A binder at this site on bacterial single-stranded DNA-binding protein faces a mixed chemical problem. The exposed strands and adjoining loops place aliphatic and aromatic side chains among charged ones, so covering the nonpolar surface risks stripping water from polar groups that then need new partners.

Target sequence: MNKVFLTGKVQGKPEVVYTPKGERIVMFPLWVEEGDFSIDVVFVDREGTPYPADTAKAGVMVGGSLARVPGKGRDALRLTAKKILWMEE

Starting antibody Fv: VH: QVQLQESGPGLVKPSETLSVTCTVSGGSLSSSDYMLGWIRQPPGKGLEWIGSINYEGTTNYNPSLKSRVTISVDTSKNQFSLKLSSVTAADTAVYYCARDILEEDSYGEYFYVLAFSHWGQGTLVTVSS VL: DIQMTQSPSTLSASVGDSVTITCRASQSVYISLAWYQQKPGKAPKLLIYKASTLQSGVPSRFSGSGSGTEFTLTISSLQPDDFATYYCQQSVSPPFTFGQGTKLEIK

A model of the two together, with the target as the first chain:
């Protein structure tokens, strides 16, 4: 089983890009206060989900799986999100 | 060095179909590193995104034009085509094709930014009786 | 649709000046914002993408900043080659809209 659920705050500035197949991708670093770490989140946004417009520090709940970052060492991980819930702060 | 060249008839009658071809040289459309956009500019006015197409033929159109526009790709000829049906004088514009930036992210994966780094010279298409 | 509004519409300046052009989005575009330069009879030229990333071959006197709904293009130490029309463009959501343009004219 490779399922991860995290709650944290967006760090940095979220980015919207498109895969070669035309899929919309939202990417942001997530700061997880419990455990004092940051992890990069990648979410394929098939539905055009509304994202917090005005803050880089929006609270968020993410659910997905951990994956090794391509071309990096085996200890470099990111969260490939299947679910995302934006929370007002 | 990738280059883009638009070509088309220059003059189209109202109610007919406008057709422009973009020929890509210095690279291959059969590779996955291409996403091309069509942008138009009426004389003396601003820029309007018409639509985009990826290497697999998947399109995304401006909703204001979607009912009249078709974008296609022929990878064997390194060509993209734009067709706009039922034209009026409002469709008179310079038509550009442009290549999107493919950029590697911090994870080593490649994405399109939807910022157009390479443009053709443009071709004026006039809709006139 | 996300509306992109540039200000000013026209800007007069002299060689050697520094100028700032503003682009405002009707809703957040995060950092997915590009700037283009266009001279009469020519295709647009990409200057900046992702709000602040300078395109290869563009002089460092061009810089971009901002996120969310407010963005600026700054041109320091204007050169004769910099007098042109400038457009911003959002890349968050189709239709990928452009600002109406800012014409930078020689004083």
């Amino acid at each position: 089983m490779n399922k991860v659920f995290l709650t944290g705050k967006v760090q940095g500035k979220p980015e919207v890009v498109y895969t070669p197949k035309g899929e919309r991708i939202v990417m942001f670093p997530l700061w997880v206060e419990e455990g004092d770490f940051s992890i990069d989140v990648v979410f394929v946004d098939r539905e055009g989900t509304p994202y917090p417009a005005d803050t880089a520090k929006a609270g968020v709940m993410v659910g997905g799986s951990l994956a090794r970052v391509p071309g990096k060492g085996r200890d470099a991980l990111r969260l490939t999100a299947k679910k995302i819930l934006w929370m007002e702060e | 060095q990738v280059q883009l060249q638009e070509s088309g008839p220059g003059l189209v009658k109202p109610s007919e179909t406008l057709s422009v071809t973009c020929t890509v040289s210095g690279g291959s459309l059969s590779s996955s590193d291409y996403m091309l956009g069509w942008i138009r500019q009426p004389p003396g006015k601003g820029l309007e995104w018409i639509g985009s197409i990826n290497y697999e033929g998947t399109t995304n159109y401006n909703p204001s034009l979607k009912s009249r526009v078709t974008i296609s790709v022929d990878t064997s000829k390194n060509q993209f085509s734009l067709k706009l049906s039922s034209v009026t004088a409002a469709d008179t514009a310079v038509y550009y094709c442009a290549r999107d930036i493919l950029e590697e992210d911090s994870y080593g994966e490649y994405f399109y930014v939807l910022a157009f780094s390479h443009w053709g010279q443009g071709t004026l298409v006039t809709v006139s009786s | 649709d996300i509306q992109m509004t540039q200000s000013p519409s026209t800007l007069s300046a002299s060689v050697g000046d520094s100028v700032t052009i503003t682009c405002r989005a009707s809703q957040s575009v995060y950092i997915s914002l590009a700037w283009y330069q266009q001279k009469p009879g020519k295709a647009p030229k990409l200057l900046i993408y992702k709000a602040s990333t300078l395109q290869s071959g563009v002089p460092s006197r061009f810089s971009g900043s901002g996120s969310g709904t407010e963005f600026t293009l700054t041109i320091s130490s204007l050169q004769p080659d910099d007098f042109a029309t400038y457009y911003c463009q959002q890349s968050v959501s189709p239709p990928f809209t452009f600002g109406q343009g800012t014409k930078l004219e020689i004083k």

All structures and binding outcomes described here were predictions, with no affinity measurements behind them. Numbering is sequential along each chain rather than by an antibody scheme. Binder residues are marked heavy or light, and all others belong to the target. Each step was compared with the parent, the best design up to that point.

## Step 1: heavy 111

Heavy Phe111→Tyr, in CDR-H3, was predicted to strengthen binding and was carried forward. The starting design had no reliable placement on the target, whereas the tyrosine now lay against Val17, Thr19, Ile25 and Met27. A ring with a polar tip plausibly suited this largely nonpolar patch, although no hydrogen bond was identified for the added hydroxyl.

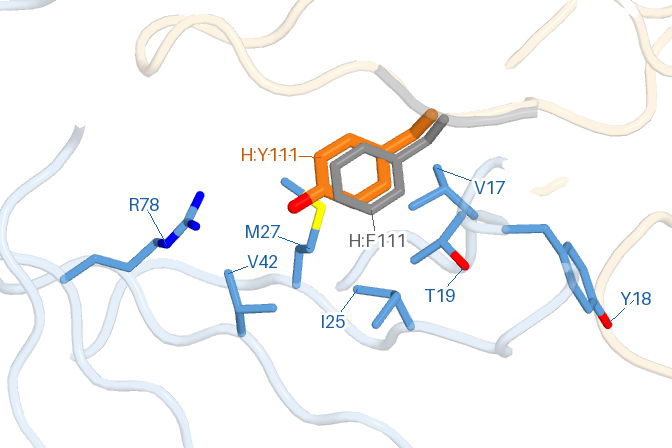
Heavy Phe111→Tyr near target Val17, Thr19, Ile25 and Met27, with the old side chain gray, the new one orange and target residues blue. In every panel, a dashed line is a polar contact in that particular model; some don't hold up in repeat predictions, and the text doesn't count them.

## Step 2: heavy 114 and light 92

Heavy Leu114→Arg (CDR-H3) with light Val92→Thr (CDR-L3) greatly improved predicted binding, and both entered the parent. The arginine rested on Tyr18, as the leucine had. The threonine gave up valine's packing on Val16, kept the backbone hydrogen bonds to Tyr18 and Arg24, and added a hydrogen bond to Arg24. Heavy Tyr55 lost packing on Pro20, and heavy Tyr112 on Tyr18 and Thr19. A hydroxyl partner for Arg24 may have helped, but neither mutation was tested alone.

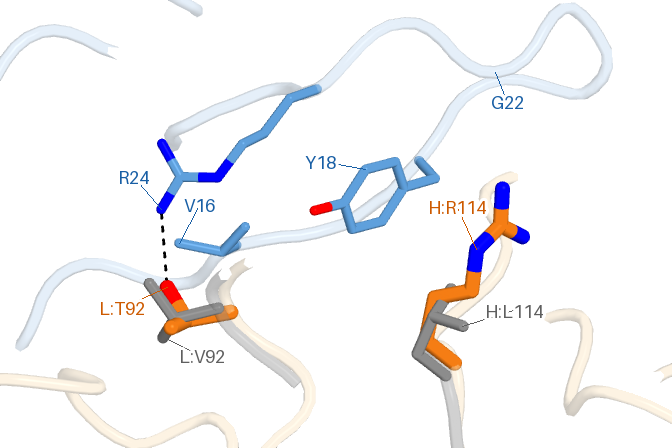
Light Val92→Thr and heavy Leu114→Arg with target Val16, Tyr18 and Arg24.

## Step 3: light 31 and 94

Light Ile31→Leu (CDR-L1) with light Pro94→Ser (CDR-L3) left predicted binding essentially unchanged, and the parent was retained. The leucine kept contact with Lys13 but not Glu15, and the serine lost proline's marginal contact with Tyr18. New contacts may have compensated: heavy Met35 with Pro20, heavy Thr58 with Lys21, and the light Ser91 backbone with Tyr18.

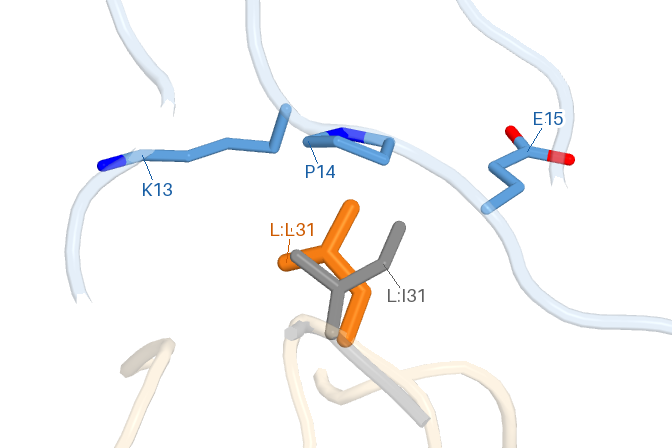
Light Ile31→Leu beside target Lys13, Pro14 and Glu15.

## Step 4: light 92

Light Thr92→Met was computed to be about neutral and was not kept. Methionine preserved the backbone hydrogen bonds and exchanged the side-chain bond to Arg24 for packing on Val16, while light Ser93 gained a hydrogen bond to Arg24. The threonine hydroxyl therefore appeared replaceable.

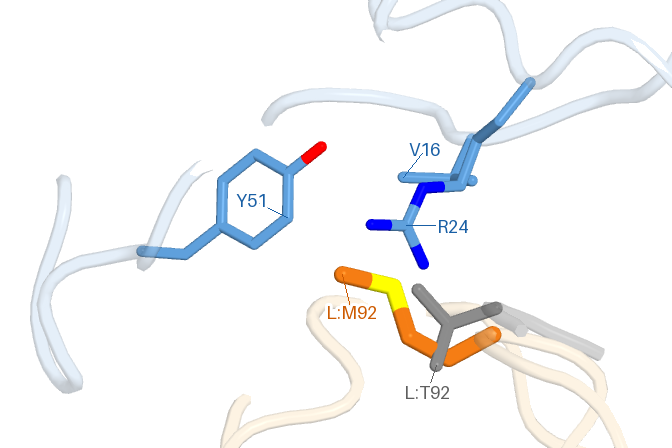
Light Thr92→Met with target Val16, Arg24 and Tyr51.

## Step 5: light 31

Light Ile31→Val gave a comparable predicted binder, so the parent stood. Like leucine, valine reached Lys13 but not Glu15, suggesting that packing against Glu15 contributed little.

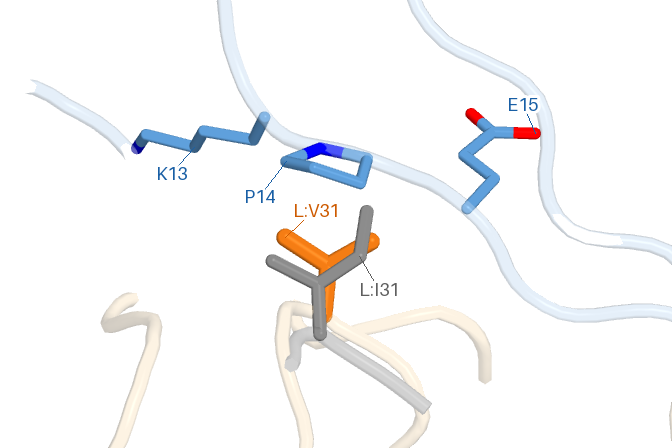
Light Ile31→Val beside target Lys13, Pro14 and Glu15.

## Step 6: light 92

Light Thr92→Glu was computed to be strongly unfavorable. Glutamate formed a salt bridge with Arg24 and a hydrogen bond to Tyr18, but the backbone bonds to both disappeared. So did the heavy Asp105 salt bridge to Arg78 and light Phe96 packing on Tyr18, although heavy Tyr112, light Ile31 and light Ser32 gained contacts. Accommodating the carboxylate probably disturbed a backbone arrangement that valine, threonine and methionine had all allowed.

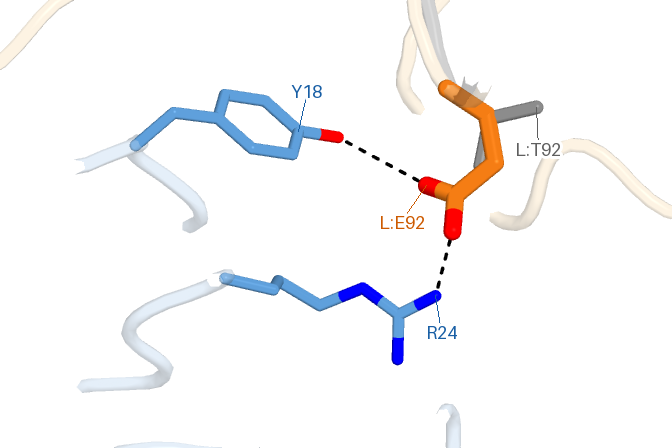
Light Thr92→Glu with target Tyr18 and Arg24, the old binder overlaid on the new pose.

## Step 7: light 32

Light Ser32→Arg, in CDR-L1, sharply reduced predicted binding. The serine had only grazed Val16, and the mutant could not be placed with confidence. A long cationic side chain may not have fitted so close to the target strand.

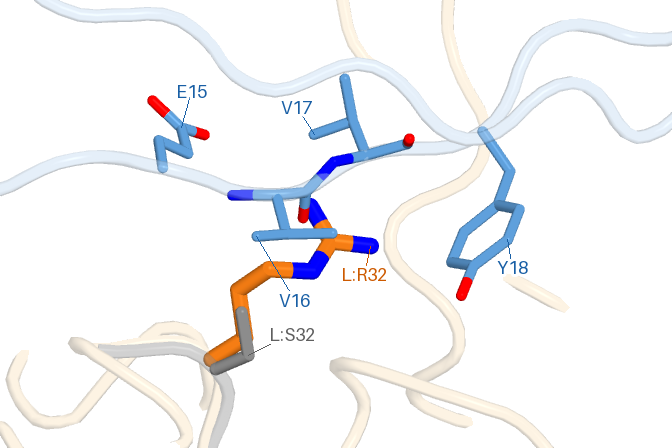
Light Ser32→Arg, overlaid on the earlier design's pose, near target Glu15, Val16, Val17 and Tyr18.

## Step 8: light 28 and 93

With light Ser28→Thr (CDR-L1) and light Ser93→Thr (CDR-L3), predicted binding was about the same, and neither was kept. Light residue 28 lost its packing on Ala53, while light residue 93 stayed at the fringe of Tyr18 and Arg24. The added methyl groups apparently found nothing useful to cover.

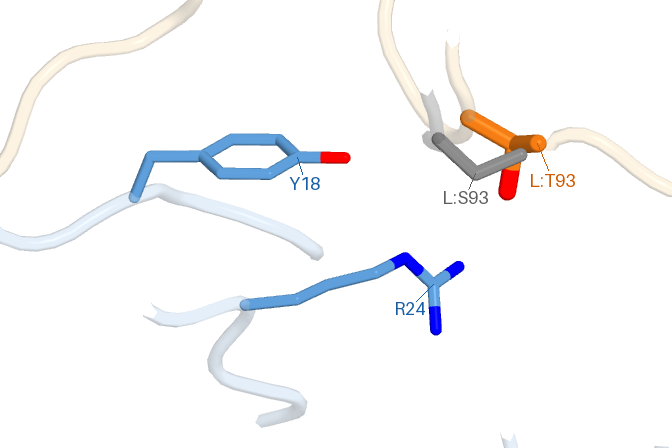
Light Ser93→Thr near target Tyr18 and Arg24.

## Step 9: heavy 111

The reversion heavy Tyr111→Phe was predicted to weaken binding. Phenylalanine retained Val17, Tyr18 and Thr19 but no longer reached Ile25 or Met27, and heavy Asp105 lost its salt bridge to Arg78. In line with step 1, the hydroxyl seemed to extend or position the side chain across the whole patch.

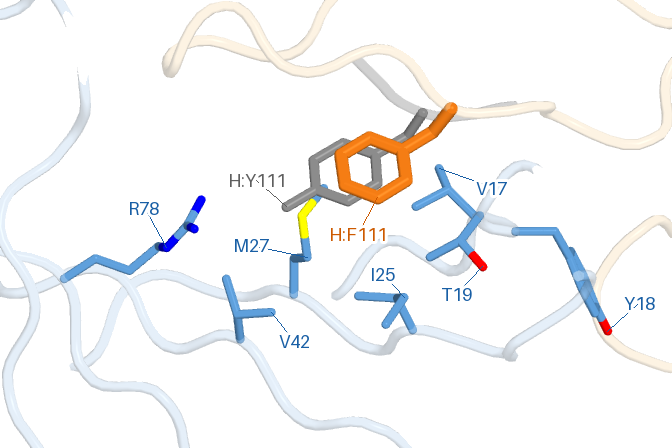
Heavy Tyr111→Phe with target Val17, Tyr18, Thr19, Ile25 and Met27.

## Step 10: heavy 106 and light 93

Heavy Ser106→Asp (CDR-H3) with light Ser93→Trp produced a poorer predicted binder. The aspartate traded a glancing contact with Lys72 for one with Val69. The tryptophan lay against Arg24, which serine had scarcely reached, and the light Ser91 backbone bonded to Tyr18, but light Thr92 lost its side-chain bond to Arg24. Either the added charge or the added bulk could have been responsible.

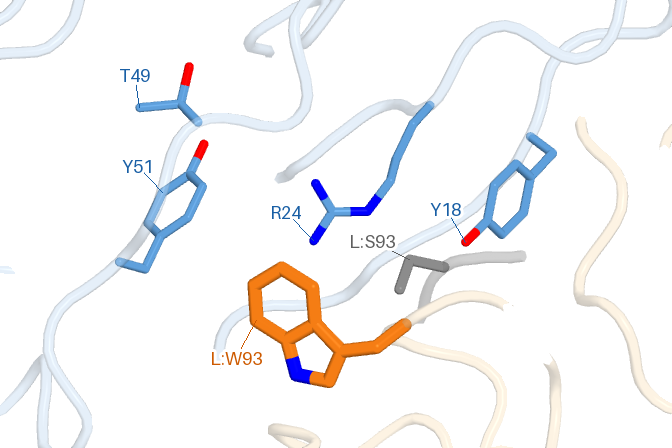
Light Ser93→Trp with target Tyr18, Arg24, Thr49 and Tyr51.

## Step 11: heavy 112 and light 96

The variant with heavy Tyr112→Trp (CDR-H3) and light Phe96→Ile (CDR-L3) was expected to be a weaker binder. Tryptophan kept the main-chain hydrogen bond with Tyr18 but moved its packing from Pro20 to Tyr18, while isoleucine lost phenylalanine's contact with Tyr18. Gains at heavy Thr58, light Ser32 and light Ser91 did not compensate. The original aromatic pair probably fitted better, although the two effects were not separated.

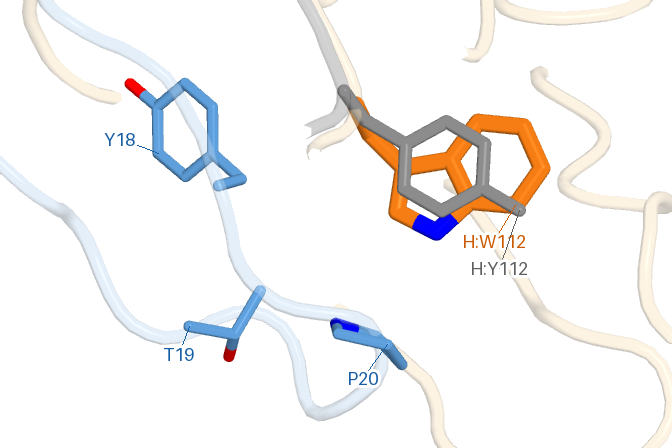
Heavy Tyr112→Trp beside target Tyr18, Thr19 and Pro20.

## Step 12: light 91

Light Ser91→Gly, in CDR-L3, was computed to be unfavorable. A faint contact with Val16 vanished, one with Tyr18 remained, and light Ser32 gained a hydrogen bond to the Val16 backbone. These changes did not explain the result; greater loop flexibility was one possible cause.

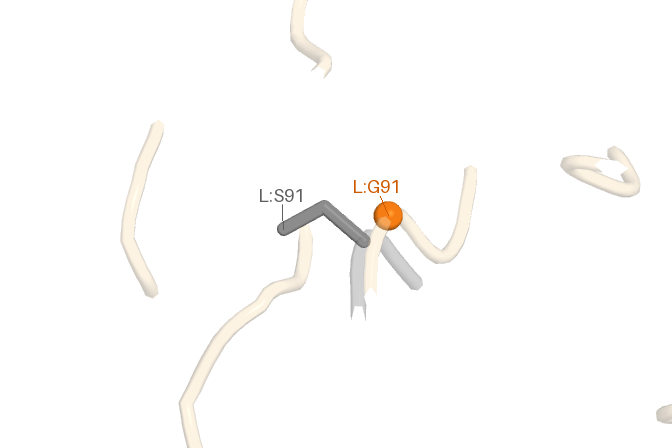
Light Ser91→Gly, with no target residue near enough to be drawn.

## Step 13: heavy 107 and 111

Heavy Tyr107→Asn with heavy Tyr111→Ser, both in CDR-H3, was predicted to weaken binding greatly. No dependable complex emerged. In the parent, heavy Tyr107 had hydrogen-bonded to Asp40 and packed against Asp40, Val69, Ala76 and Arg78, while heavy Tyr111 covered its own patch. Small polar residues presumably could not replace so much ring surface, but each mutation's share was unresolved.

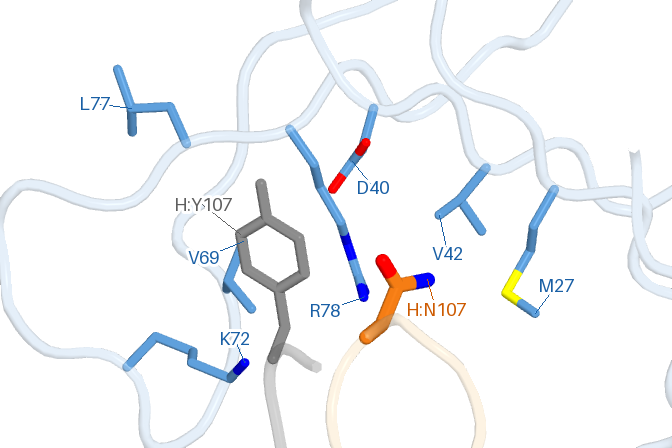
Heavy Tyr107→Asn with target Asp40, Val69, Lys72 and Arg78.

## Step 14: heavy 106

Heavy Ser106→Gln had no clear effect on predicted binding and was not adopted. Serine had merely brushed Lys72, whereas glutamine hydrogen-bonded to Asp40. The bond may only have repaid the cost of desolvating and ordering a longer side chain.

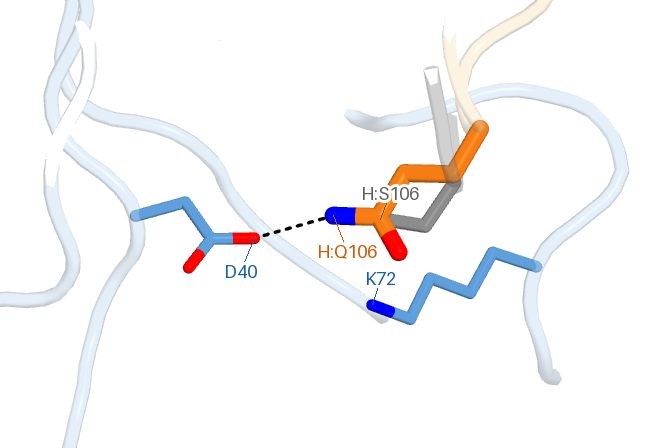
Heavy Ser106→Gln near target Asp40 and Lys72.

## Step 15: heavy 111 and light 94

Heavy Tyr111→Leu with light Pro94→Val gave a much poorer predicted binder, with no reliable binding mode. The tyrosine had packed broadly, whereas the proline had made only slight contact with Tyr18. Lost aromatic surface and a less constrained CDR-L3 could both have contributed.

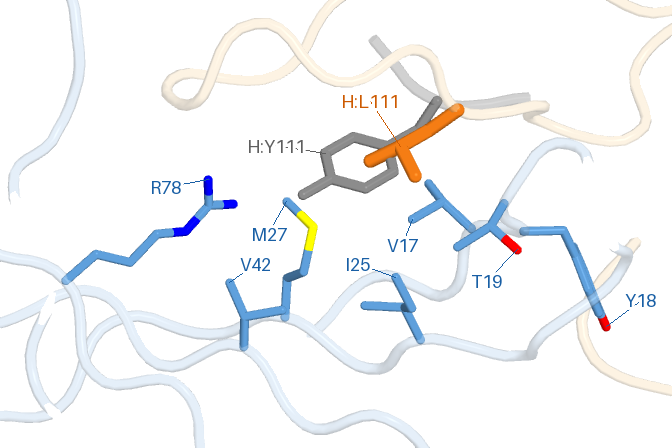
Heavy Tyr111→Leu with target Val17, Tyr18, Thr19, Ile25 and Met27.

## Step 16: heavy 111

Heavy Tyr111→Leu alone reduced predicted binding. Leucine held Val17 and Thr19 but lost Tyr18, Ile25 and Met27, apparently being too small to span the patch. The milder loss than in step 15 suggested that light Pro94→Val had added to the damage there.

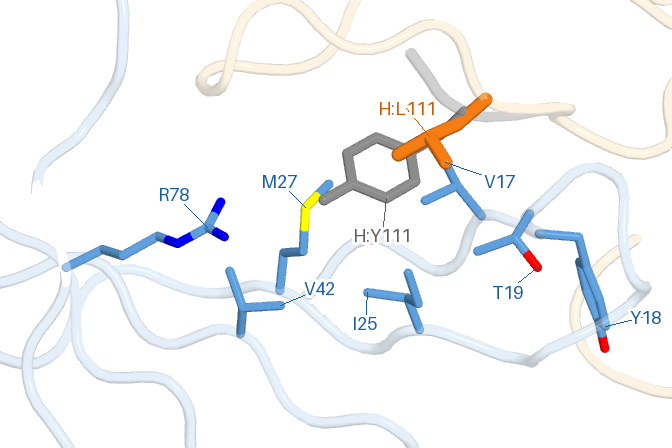
Heavy Tyr111→Leu beside target Val17, Thr19, Ile25 and Met27.

## Step 17: light 30

Light Tyr30→Leu, in CDR-L1, was computed to be favorable and was kept. Leucine retained tyrosine's packing on Tyr51 while releasing Pro14 and Val16. Light Ser28 gained packing on Tyr51 and a hydrogen bond to the Pro52 backbone, although the heavy Asp105 salt bridge to Arg78 and the light Thr92 side-chain bond to Arg24 were lost. The smaller residue may have let CDR-L1 settle against this target loop.

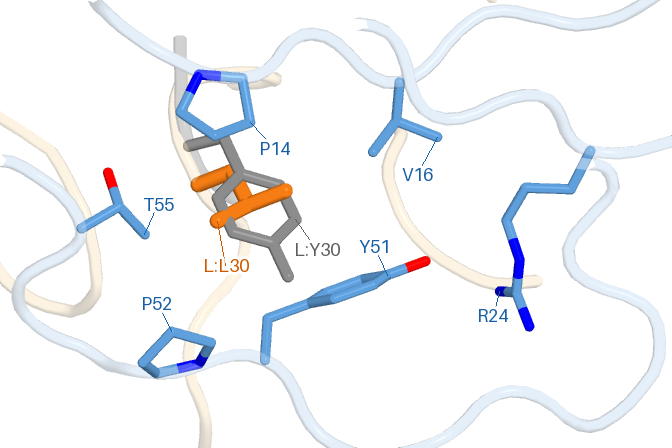
Light Tyr30→Leu with target Pro14, Val16, Tyr51 and Pro52.

## The resulting design

The best design came from step 17 and combined heavy Phe111→Tyr, heavy Leu114→Arg, light Tyr30→Leu and light Val92→Thr. It had a confidently modelled interface and was expected to be a far stronger binder than the start.

Final sequence: VH: QVQLQESGPGLVKPSETLSVTCTVSGGSLSSSDYMLGWIRQPPGKGLEWIGSINYEGTTNYNPSLKSRVTISVDTSKNQFSLKLSSVTAADTAVYYCARDILEEDSYGEYYYVRAFSHWGQGTLVTVSS VL: DIQMTQSPSTLSASVGDSVTITCRASQSVLISLAWYQQKPGKAPKLLIYKASTLQSGVPSRFSGSGSGTEFTLTISSLQPDDFATYYCQQSTSPPFTFGQGTKLEIK

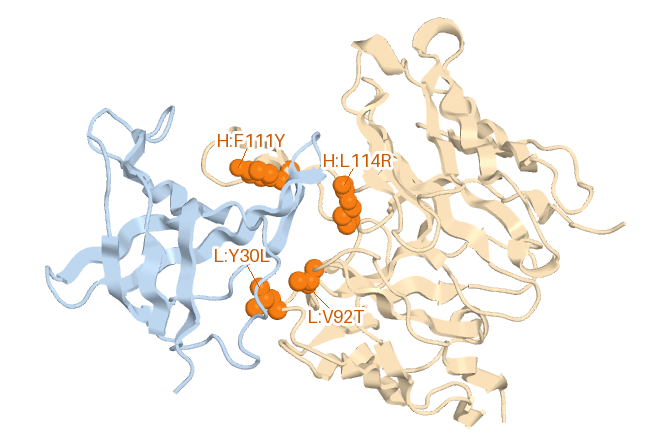
The final complex, with the target pale blue, the binder pale orange and side chains that differ from the start as orange spheres.

The predictions favored an interface centered on the target strand around Tyr18. Heavy 111 was best as tyrosine, which reached across to Ile25 and Met27. Heavy Tyr112 paired with the Tyr18 backbone, heavy Arg114 and light Phe96 packed against that residue, and heavy Tyr107 engaged Asp40 and Val69. Salt bridges from heavy Glu109 to Arg78 and light Lys50 to Glu15 were present but untested.

In the light chain, the predictions favored an uncharged residue at 92 that preserved the backbone bonds to Tyr18 and Arg24, leucine over tyrosine at 30, and the original serines at 32 and 91, while 31 tolerated the aliphatic alternatives tried. They disfavored shrinking heavy 111, glutamate at light 92, arginine at light 32 and glycine at light 91, as well as the paired replacements at heavy 112 and light 96 or at heavy 106 and light 93. Keeping the CDR-H3 ring packing and the backbone hydrogen bonds appeared to matter more than adding an isolated polar contact.